Target, a DUF3572 domain-containing protein from Rhodobacterales (possibly one domain of it): MKNKEYAEVKALEALNWLSKNPDRLADFLHLNGASISDIFERSKDPEFLVFIIEYCLSSDEIAIECSYALSIKPEELMEILSLLPGGDSYNWT

Starting design, a 74-residue minibinder: SFFNFNMDIEEIMKQAKDDKPEVIELLEKYLDEQEDELEELIKEGDNSEEHEIEIFQVLTIIRTIEVLLKMVKN

Backbone model:
């Protein structure tokens, strides 16, 4: 059964994938106005994990790359987002 | 310092249903190994961006193992 902890593990896997993908990591940092050192402290907060999944959903290309790295289907990223604390209350436009 | 732990959540949870204490012991061992790696990285005192990313990667793995332990113990 997929639950909150499952979604947290998947979001942390996405963060690890970002750390191994310099172009995507730089893109993510720029969009969030963050440094590498800031990201780890923020990752202790479930709301930050939501930002990671939202980044992966920000374009079809990123969603495909991320989901491939996580061994999931791209549509599962939305499911992961909905399971994270605060994910279903976020209104992305 | 290459991390080669292959974390398949579904397989870990399946094995935990069969032998929970064994999975907890394995995850705690991996956690200890990552915490030792983190300590070594911090002691190096290198201020390069590559070093910061290396520390970040280990911290992310530690956090992942901590969440996995929570899942298995619950």
């Amino acid at each position: 059964m997929k639950n909150k902890e499952y979604a947290e593990v998947k979001a942390l896997e996405a963060l690890n994938w970002l750390s191994k993908n310099p172009d995507r990591l730089a893109d993510f940092l720029h969009l969030n106005g963050a440094s590498i050192s800031d990201i780890f402290e923020r990752s202790k907060d479930p709301e930050f994990l939501v930002f990671i999944i939202e980044y992966c959903l920000s374009s079809d290309e990123i969603a495909i790359e991320c989901s491939y790295a996580l061994s999931i289907k791209p549509e599962e990223l939305m499911e992961i987002l909905s399971l994270l604390p605060g994910g279903d209350s976020y209104n992305w436009t | 310092s290459f991390f080669n732990f292959n974390m398949d959540i579904e397989e870990i949870m399946k094995q935990a249903k069969d032998d929970k204490p064994e999975v907890i012991e394995l995850l705690e061992k991996y956690l200890d190994e990552q915490e030792d790696e983190l300590e070594e990285l911090i002691k190096e005192g290198d201020n390069s961006e590559e070093h910061e990313i290396e520390i970040f990667q280990v911290l992310t793995i530690i956090r992942t193992i901590e969440v996995l332990l929570k899942m298995v113990k619950n």

The site is mostly helical. Target Leu15, Leu25, Ile36, Ile39 and Phe40 form a hydrophobic patch bordered by polar Asn16 and Ser19, and the surface continues past Leu12 and Val9 to Glu5. The binder engages it mainly through helix 3. All structures here, and all verdicts on whether a mutation strengthens, weakens or preserves binding, are computed rather than measured.

Is N4D/T64I expected to enhance or reduce affinity? In the starting design, loop residue Asn4 has no stable contact, and Thr64 only grazes target Val9 and Leu12.

Prediction: Expected to enhance it, so this candidate becomes the current lead. Asp4 forms a salt bridge with target Lys20, Ile64 rests against Leu12 and Glu13, and binder Arg63 pairs with target Glu8. Charge pairing, added hydrophobic surface or both may be responsible.

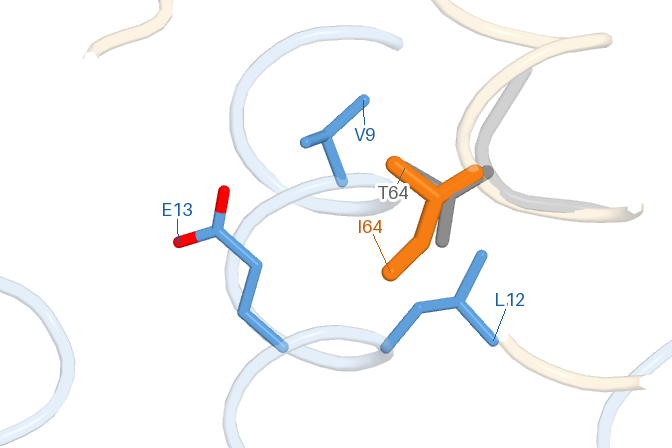
T64I beside target Val9, Leu12 and Glu13, with the old side chain gray, the new one orange and target residues blue. Here and below, any dashes link polar atoms that lie close in one sampled model; only those that persist from model to model count as bonds in the text.

Is D18G/T60S harmful or helpful? Binder Asp18, in helix 1, has no lasting target contact, while Thr60 sits against target Leu12 and Asn16.

Prediction: Very harmful, apparently. Ser60 hydrogen-bonds to Asn16 but loses the packing, and binder Arg63 gives up its salt bridge and lies near the target's like-charged Lys44. Glycine may also weaken helix 1, so blame cannot be assigned.

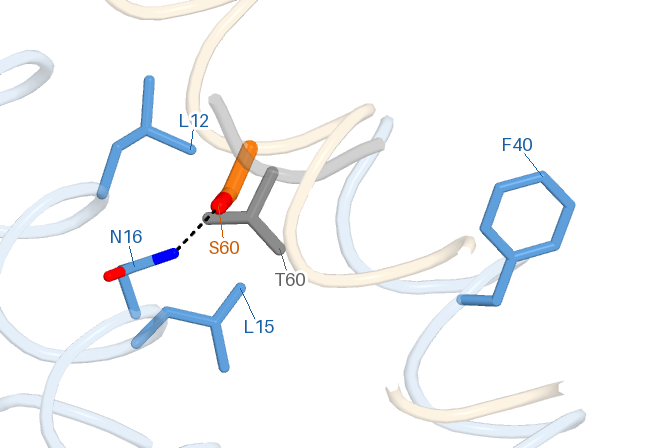
T60S with target Leu12, Leu15, Asn16 and Phe40.

How does I53L/T60S/M71Y affect the bound state? Binder Ile53 touches target Leu25 and Ile36, Thr60 touches Leu12 and Asn16, and Met71 touches Glu5 and Tyr6.

Prediction: The bound state is greatly destabilised. The binder docks differently, with Leu53 on target Pro22 and Leu25, Ser60 on Leu15, and Tyr71 on Glu5 and Glu8, hydrogen-bonding to the latter. Reshaping both ends and the middle of the binding face may spoil the original fit.

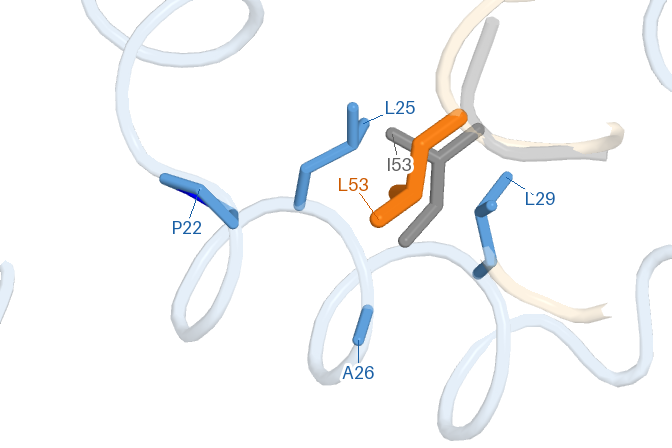
I53L near target Pro22, Leu25, Ala26 and Leu29, with the old binder overlaid on the new pose.

Should M7I/E10D/E52Q be avoided? Binder Met7 brushes target Glu13, Glu10 has no regular partner, and Glu52 leans on target Ile36.

Prediction: Not necessarily; it is about neutral, and the current lead stays. Ile7 gains packing on Glu13 and backbone hydrogen bonds to target Lys10 and Glu13. However, Gln52 scarcely reaches Ile36, and binder Ile9 and Gln57 each lose a contact, so gains and losses plausibly cancel.

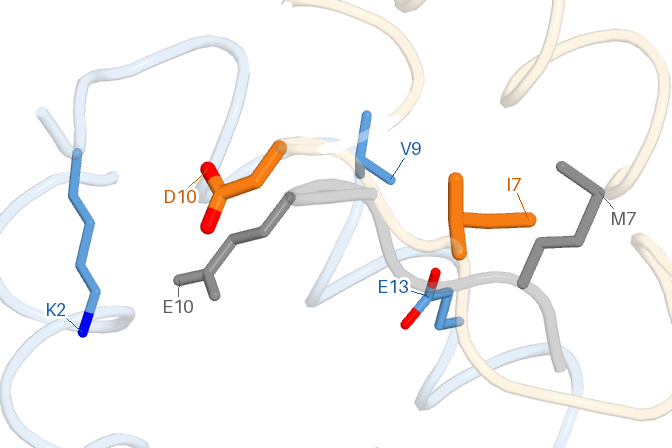
M7I/E10D with target Lys2, Val9 and Glu13.

Is F56L/Q57E/L59F predicted to improve on the current lead? Binder Phe56 lies among target Leu15, Ser19, Ile39 and Phe40, Gln57 hydrogen-bonds to Ser19, and Leu59 touches Phe40.

Prediction: Yes, an improvement, and all three mutations carry forward. Leu56 reaches target Leu25 in place of Leu15, and Phe59 covers Phe40 and Ser43. Glu57 lies against target Ser19 and Lys20 and makes a backbone hydrogen bond to Asn16, to which binder Thr60 now also bonds. Relocating the aromatic ring and placing an acid near lysine may outweigh several losses, including the salt bridge to target Glu8.

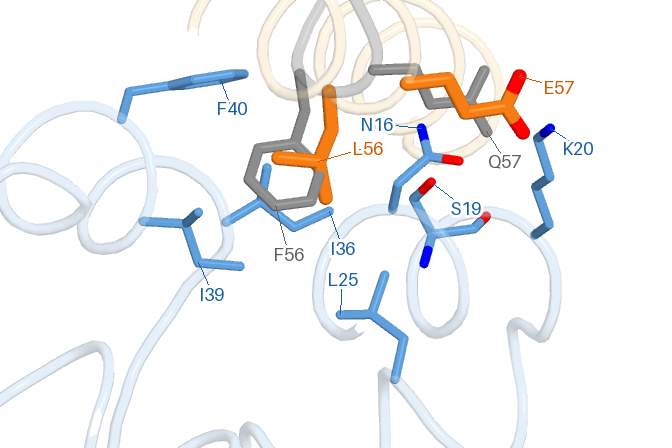
F56L/Q57E with target Asn16, Ser19, Lys20, Leu25 and Phe40.

Is E10D/M71Y worse at binding than the current lead? Binder Glu10 makes no steady contact, and Met71 rests on target Glu5.

Prediction: Yes, worse. Asp10 remains unengaged, while Tyr71 keeps Glu5 and adds target Asn3. These contacts do not explain the decline.

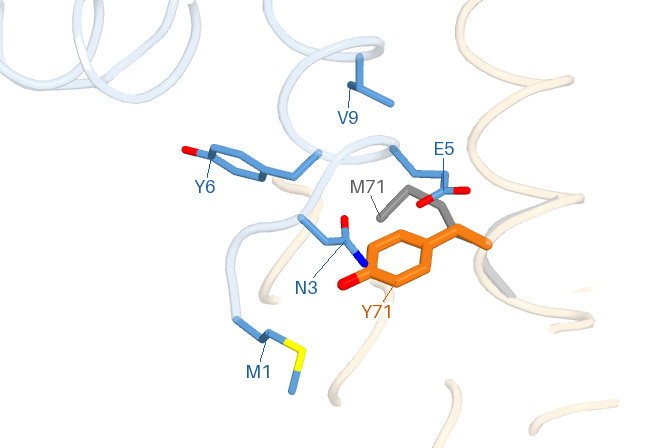
M71Y with target Met1, Asn3, Glu5, Tyr6 and Val9.

Is I53T/E57W/F59M expected to enhance or reduce affinity? Binder Ile53 contacts target Ser19 and Leu25, Glu57 contacts Asn16, Ser19 and Lys20, and Phe59 contacts Phe40 and Ser43.

Prediction: Expected to reduce it sharply. Thr53 only skims the target, Trp57 retains just Lys20, Met59 has no stable contact, and binder Leu56 loses target Leu25. Poorer coverage of the hydrophobic patch is a likely cause.

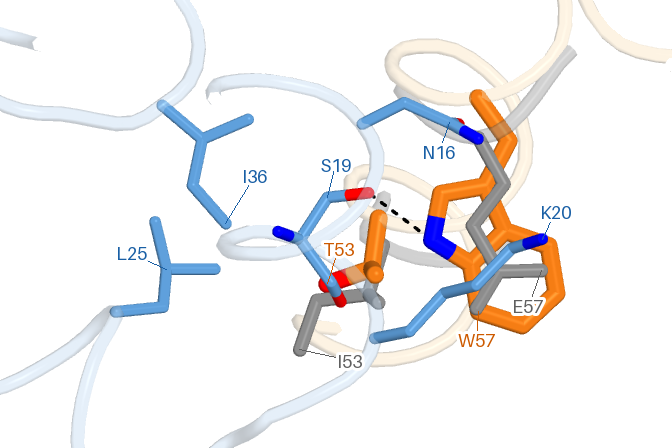
I53T/E57W with target Asn16, Ser19, Lys20, Leu25 and Ile36.

Is L56E/F59L harmful or helpful? Binder Leu56 nestles among target Ser19, Leu25, Ile39 and Phe40, with Phe59 alongside on Phe40 and Ser43.

Prediction: Very harmful, apparently. The binder can no longer be placed reliably, so its new contacts are unknown. Burying a carboxylate among hydrophobic residues is probably costly, and losing the ring may add to that.

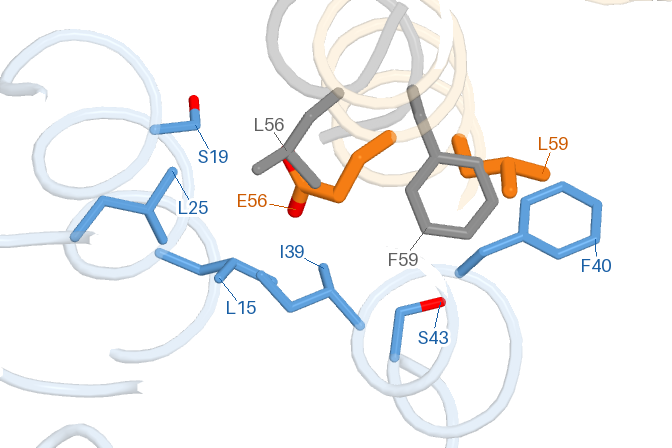
L56E/F59L with target Leu25, Ile39, Phe40 and Ser43.

What is the impact of M7L/E49Q on the bound state? Binder Met7 has no consistent contact in the current lead, and Glu49 just reaches target Ile36.

Prediction: The bound state is essentially unaltered, and neither mutation is kept. Leu7 stays free and Gln49 still only grazes Ile36, suggesting that these side chains contribute little.

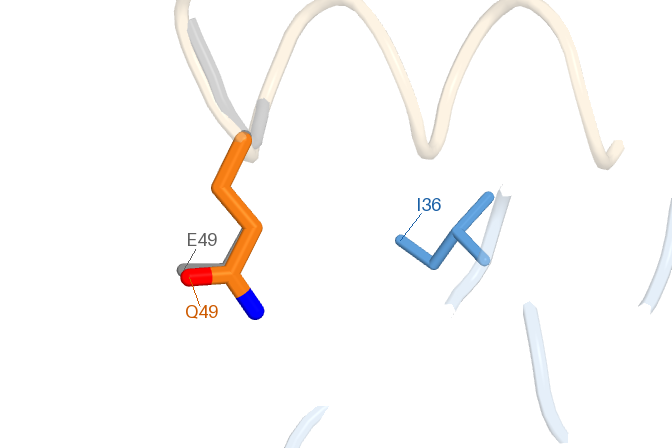
E49Q beside target Ile36.

Should E52D/R63M/I64N be avoided? Binder Glu52 touches target Ile36, Arg63 touches Leu12 and Lys44, and Ile64 touches Leu12 and Glu13.

Prediction: Yes, modelled binding drops steeply. Asp52 and Met63 keep the same partners, while Asn64 meets target Val9 and Leu12. So little rearrangement hardly explains the drop, though a polar amide against hydrophobic residues, or the loss of arginine's charge, could matter.

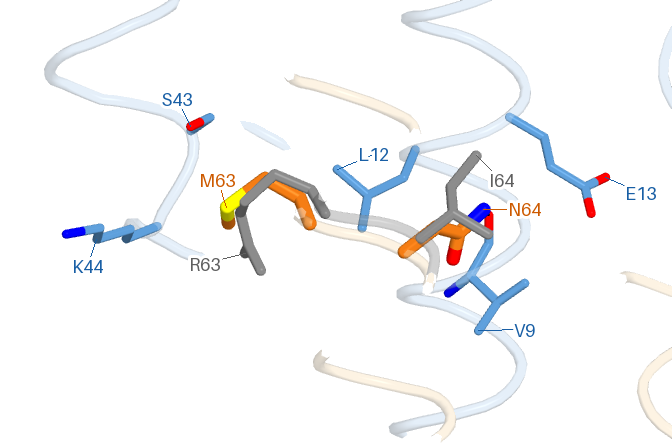
R63M/I64N with target Val9, Leu12, Glu13, Ser43 and Lys44.

Is N6I/E57V/F59L predicted to improve on the current lead? Binder Asn6 brushes target Ser71, Glu57 engages Asn16, Ser19 and Lys20, and Phe59 covers Phe40 and Ser43.

Prediction: No, a step backward. Ile6 grazes target Glu13, where binder Met7 now settles. Val57 keeps Ser19 and Lys20 without the hydrogen bond to Asn16, and Leu59 keeps only Phe40. The missing charge at 57 and smaller surface at 59 may both count.

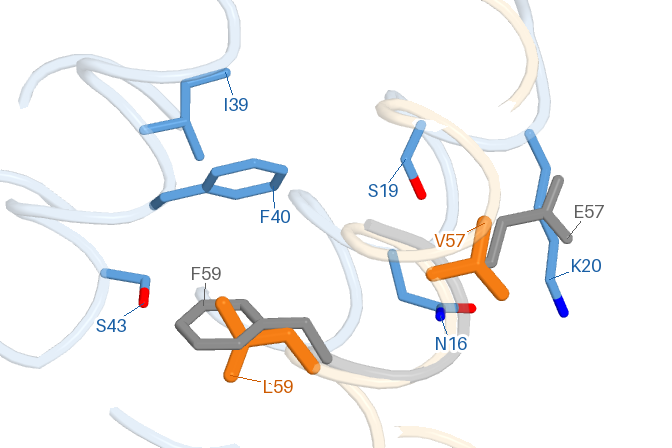
E57V/F59L with target Asn16, Ser19, Lys20, Phe40 and Ser43.

Is E44K/I55M/M71Y worse at binding than the current lead? Binder Glu44, in helix 2, has no stable target contact, Ile55 lies on target Phe40, and Met71 on Glu5.

Prediction: Yes, worse. Met55 retains Phe40, Tyr71 spreads over target Met1, Asn3 and Glu5, and the binder's new lysine finds no partner. The contacts offer no clear cause, though Tyr71 again accompanies a decline.

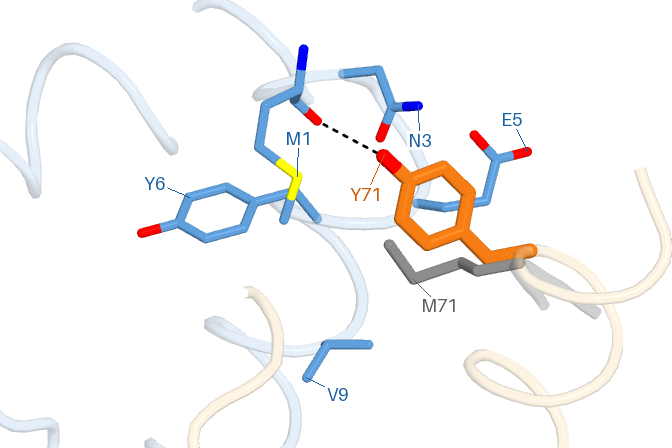
M71Y beside target Met1, Asn3 and Glu5.

Is I55V/L56Y/R63K expected to enhance or reduce affinity? Binder Ile55 touches target Phe40, Leu56 occupies the hydrophobic patch, and Arg63 lies against target Leu12 and Lys44.

Prediction: Expected to reduce it greatly. No dependable bound arrangement emerges. Phenylalanine fits position 56 in earlier designs, so tyrosine's hydroxyl, or its bulk beside binder Phe59, is a suspect, but the other mutations may contribute.

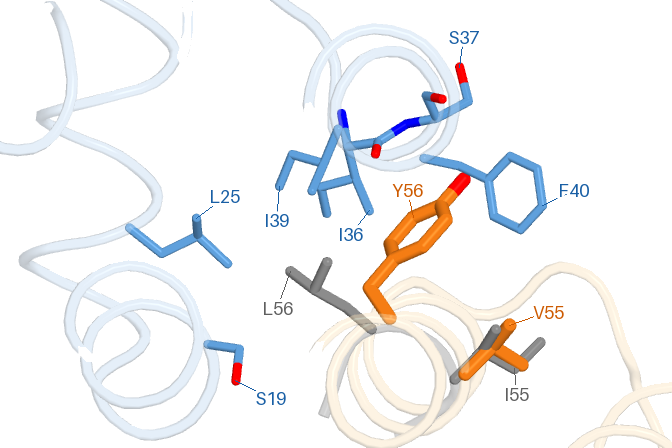
I55V/L56Y with target Leu25, Ile36, Ile39 and Phe40.

Is E10D/I55M/T60S harmful or helpful? Binder Glu10 is unengaged, Ile55 touches target Phe40, and Thr60 sits against Leu15 and Asn16, hydrogen-bonding to the latter.

Prediction: Helpful, apparently, and this candidate becomes the current lead. Met55 and Ser60 preserve those contacts and Asp10 stays free, while binder Leu56 gains target Leu15 and Glu57 loses Ser19. The smaller serine or flexible methionine may let Leu56 settle better. Each mutation has appeared in a rejected candidate, so the accompanying residues seem to matter.

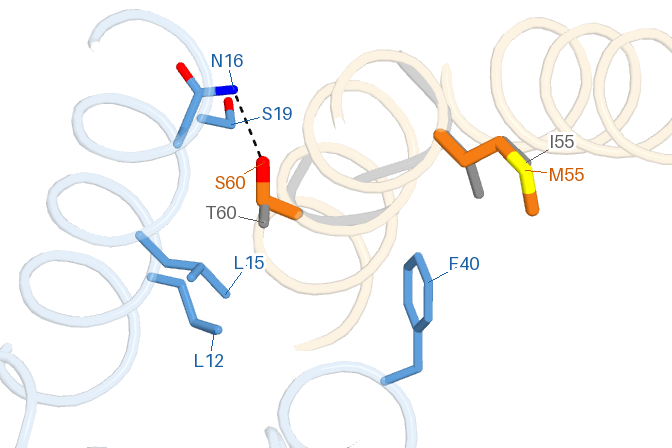
I55M/T60S with target Leu12, Leu15, Asn16, Ser19 and Phe40.

How does K29E/E52Q/M71Y affect the bound state? Binder Lys29, in helix 2, has no regular target partner, Glu52 rests on target Ile36, and Met71 on Glu5.

Prediction: The bound state is destabilised. Glu29 is unengaged and Gln52 keeps Ile36. Tyr71 hydrogen-bonds to target Asn3 and the Met1 backbone, but binder Lys70 loses its salt bridge with Glu5, possibly a poor trade.

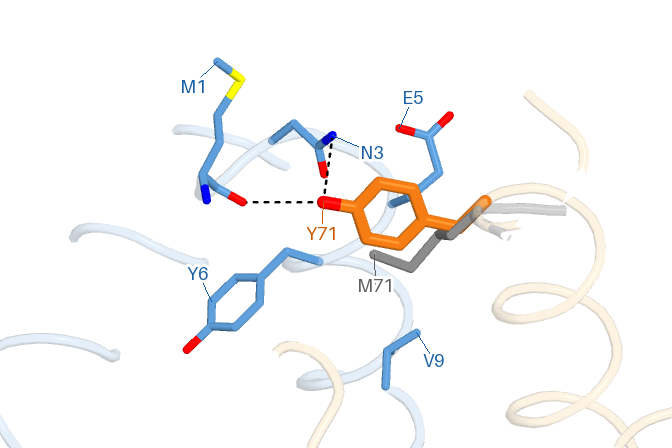
M71Y among target Met1, Asn3, Glu5 and Tyr6.

Should M7I/K29E/M71Y be avoided? Binder Met7 skims target Glu13, Lys29 has no lasting contact, and Met71 touches target Glu5.

Prediction: Yes, computed binding drops. Ile7 only brushes target Lys10 and Glu13, Glu29 stays free, Tyr71 lies on Asn3 and Glu5, and binder Lys70 again loses its salt bridge. M71Y is never tested alone, but every candidate carrying it falls behind, suggesting that flexible methionine suits this edge better than a rigid ring.

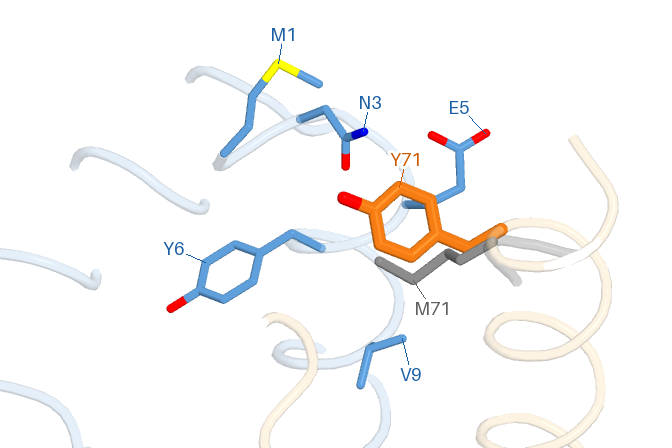
M71Y near target Asn3, Glu5, Tyr6 and Val9.

The best design overall combines N4D/T64I, F56L/Q57E/L59F and E10D/I55M/T60S. It is predicted to bind far better than the start, and its interface is modelled with confidence.

Final design: SFFDFNMDIDEIMKQAKDDKPEVIELLEKYLDEQEDELEELIKEGDNSEEHEIEMLEVFSIIRIIEVLLKMVKN

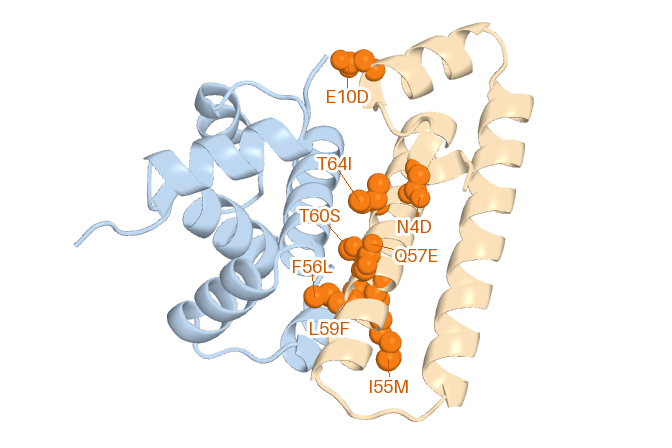
The final complex, with the target pale blue, the binder pale orange and side chains that differ from the start as orange spheres.

The predictions favor a binder whose helix 3 covers the target's hydrophobic patch with nonpolar side chains: Leu56 at the centre, Ile53 on target Leu25, and Met55 and Phe59 on target Phe40. Farther along, binder Ile64 covers target Leu12, while binder Ile9, Val67 and Leu68 gather around target Val9.

At the polar margins they favor a small hydroxyl side chain at binder position 60 bonding to target Asn16, with serine succeeding only in the final combination. The preferred design also places binder acids Asp4 and Glu57 near target Lys20, binder Arg63 across target Leu12 and Ser43, and binder Lys70 and Met71 against target Glu5.

They disfavor combinations that put glutamate or tyrosine at binder position 56, polar residues at 53 or 64, or tyrosine at 71, or that remove Glu57 and Phe59 together. Because every candidate carries several mutations, these preferences for individual positions remain inferences.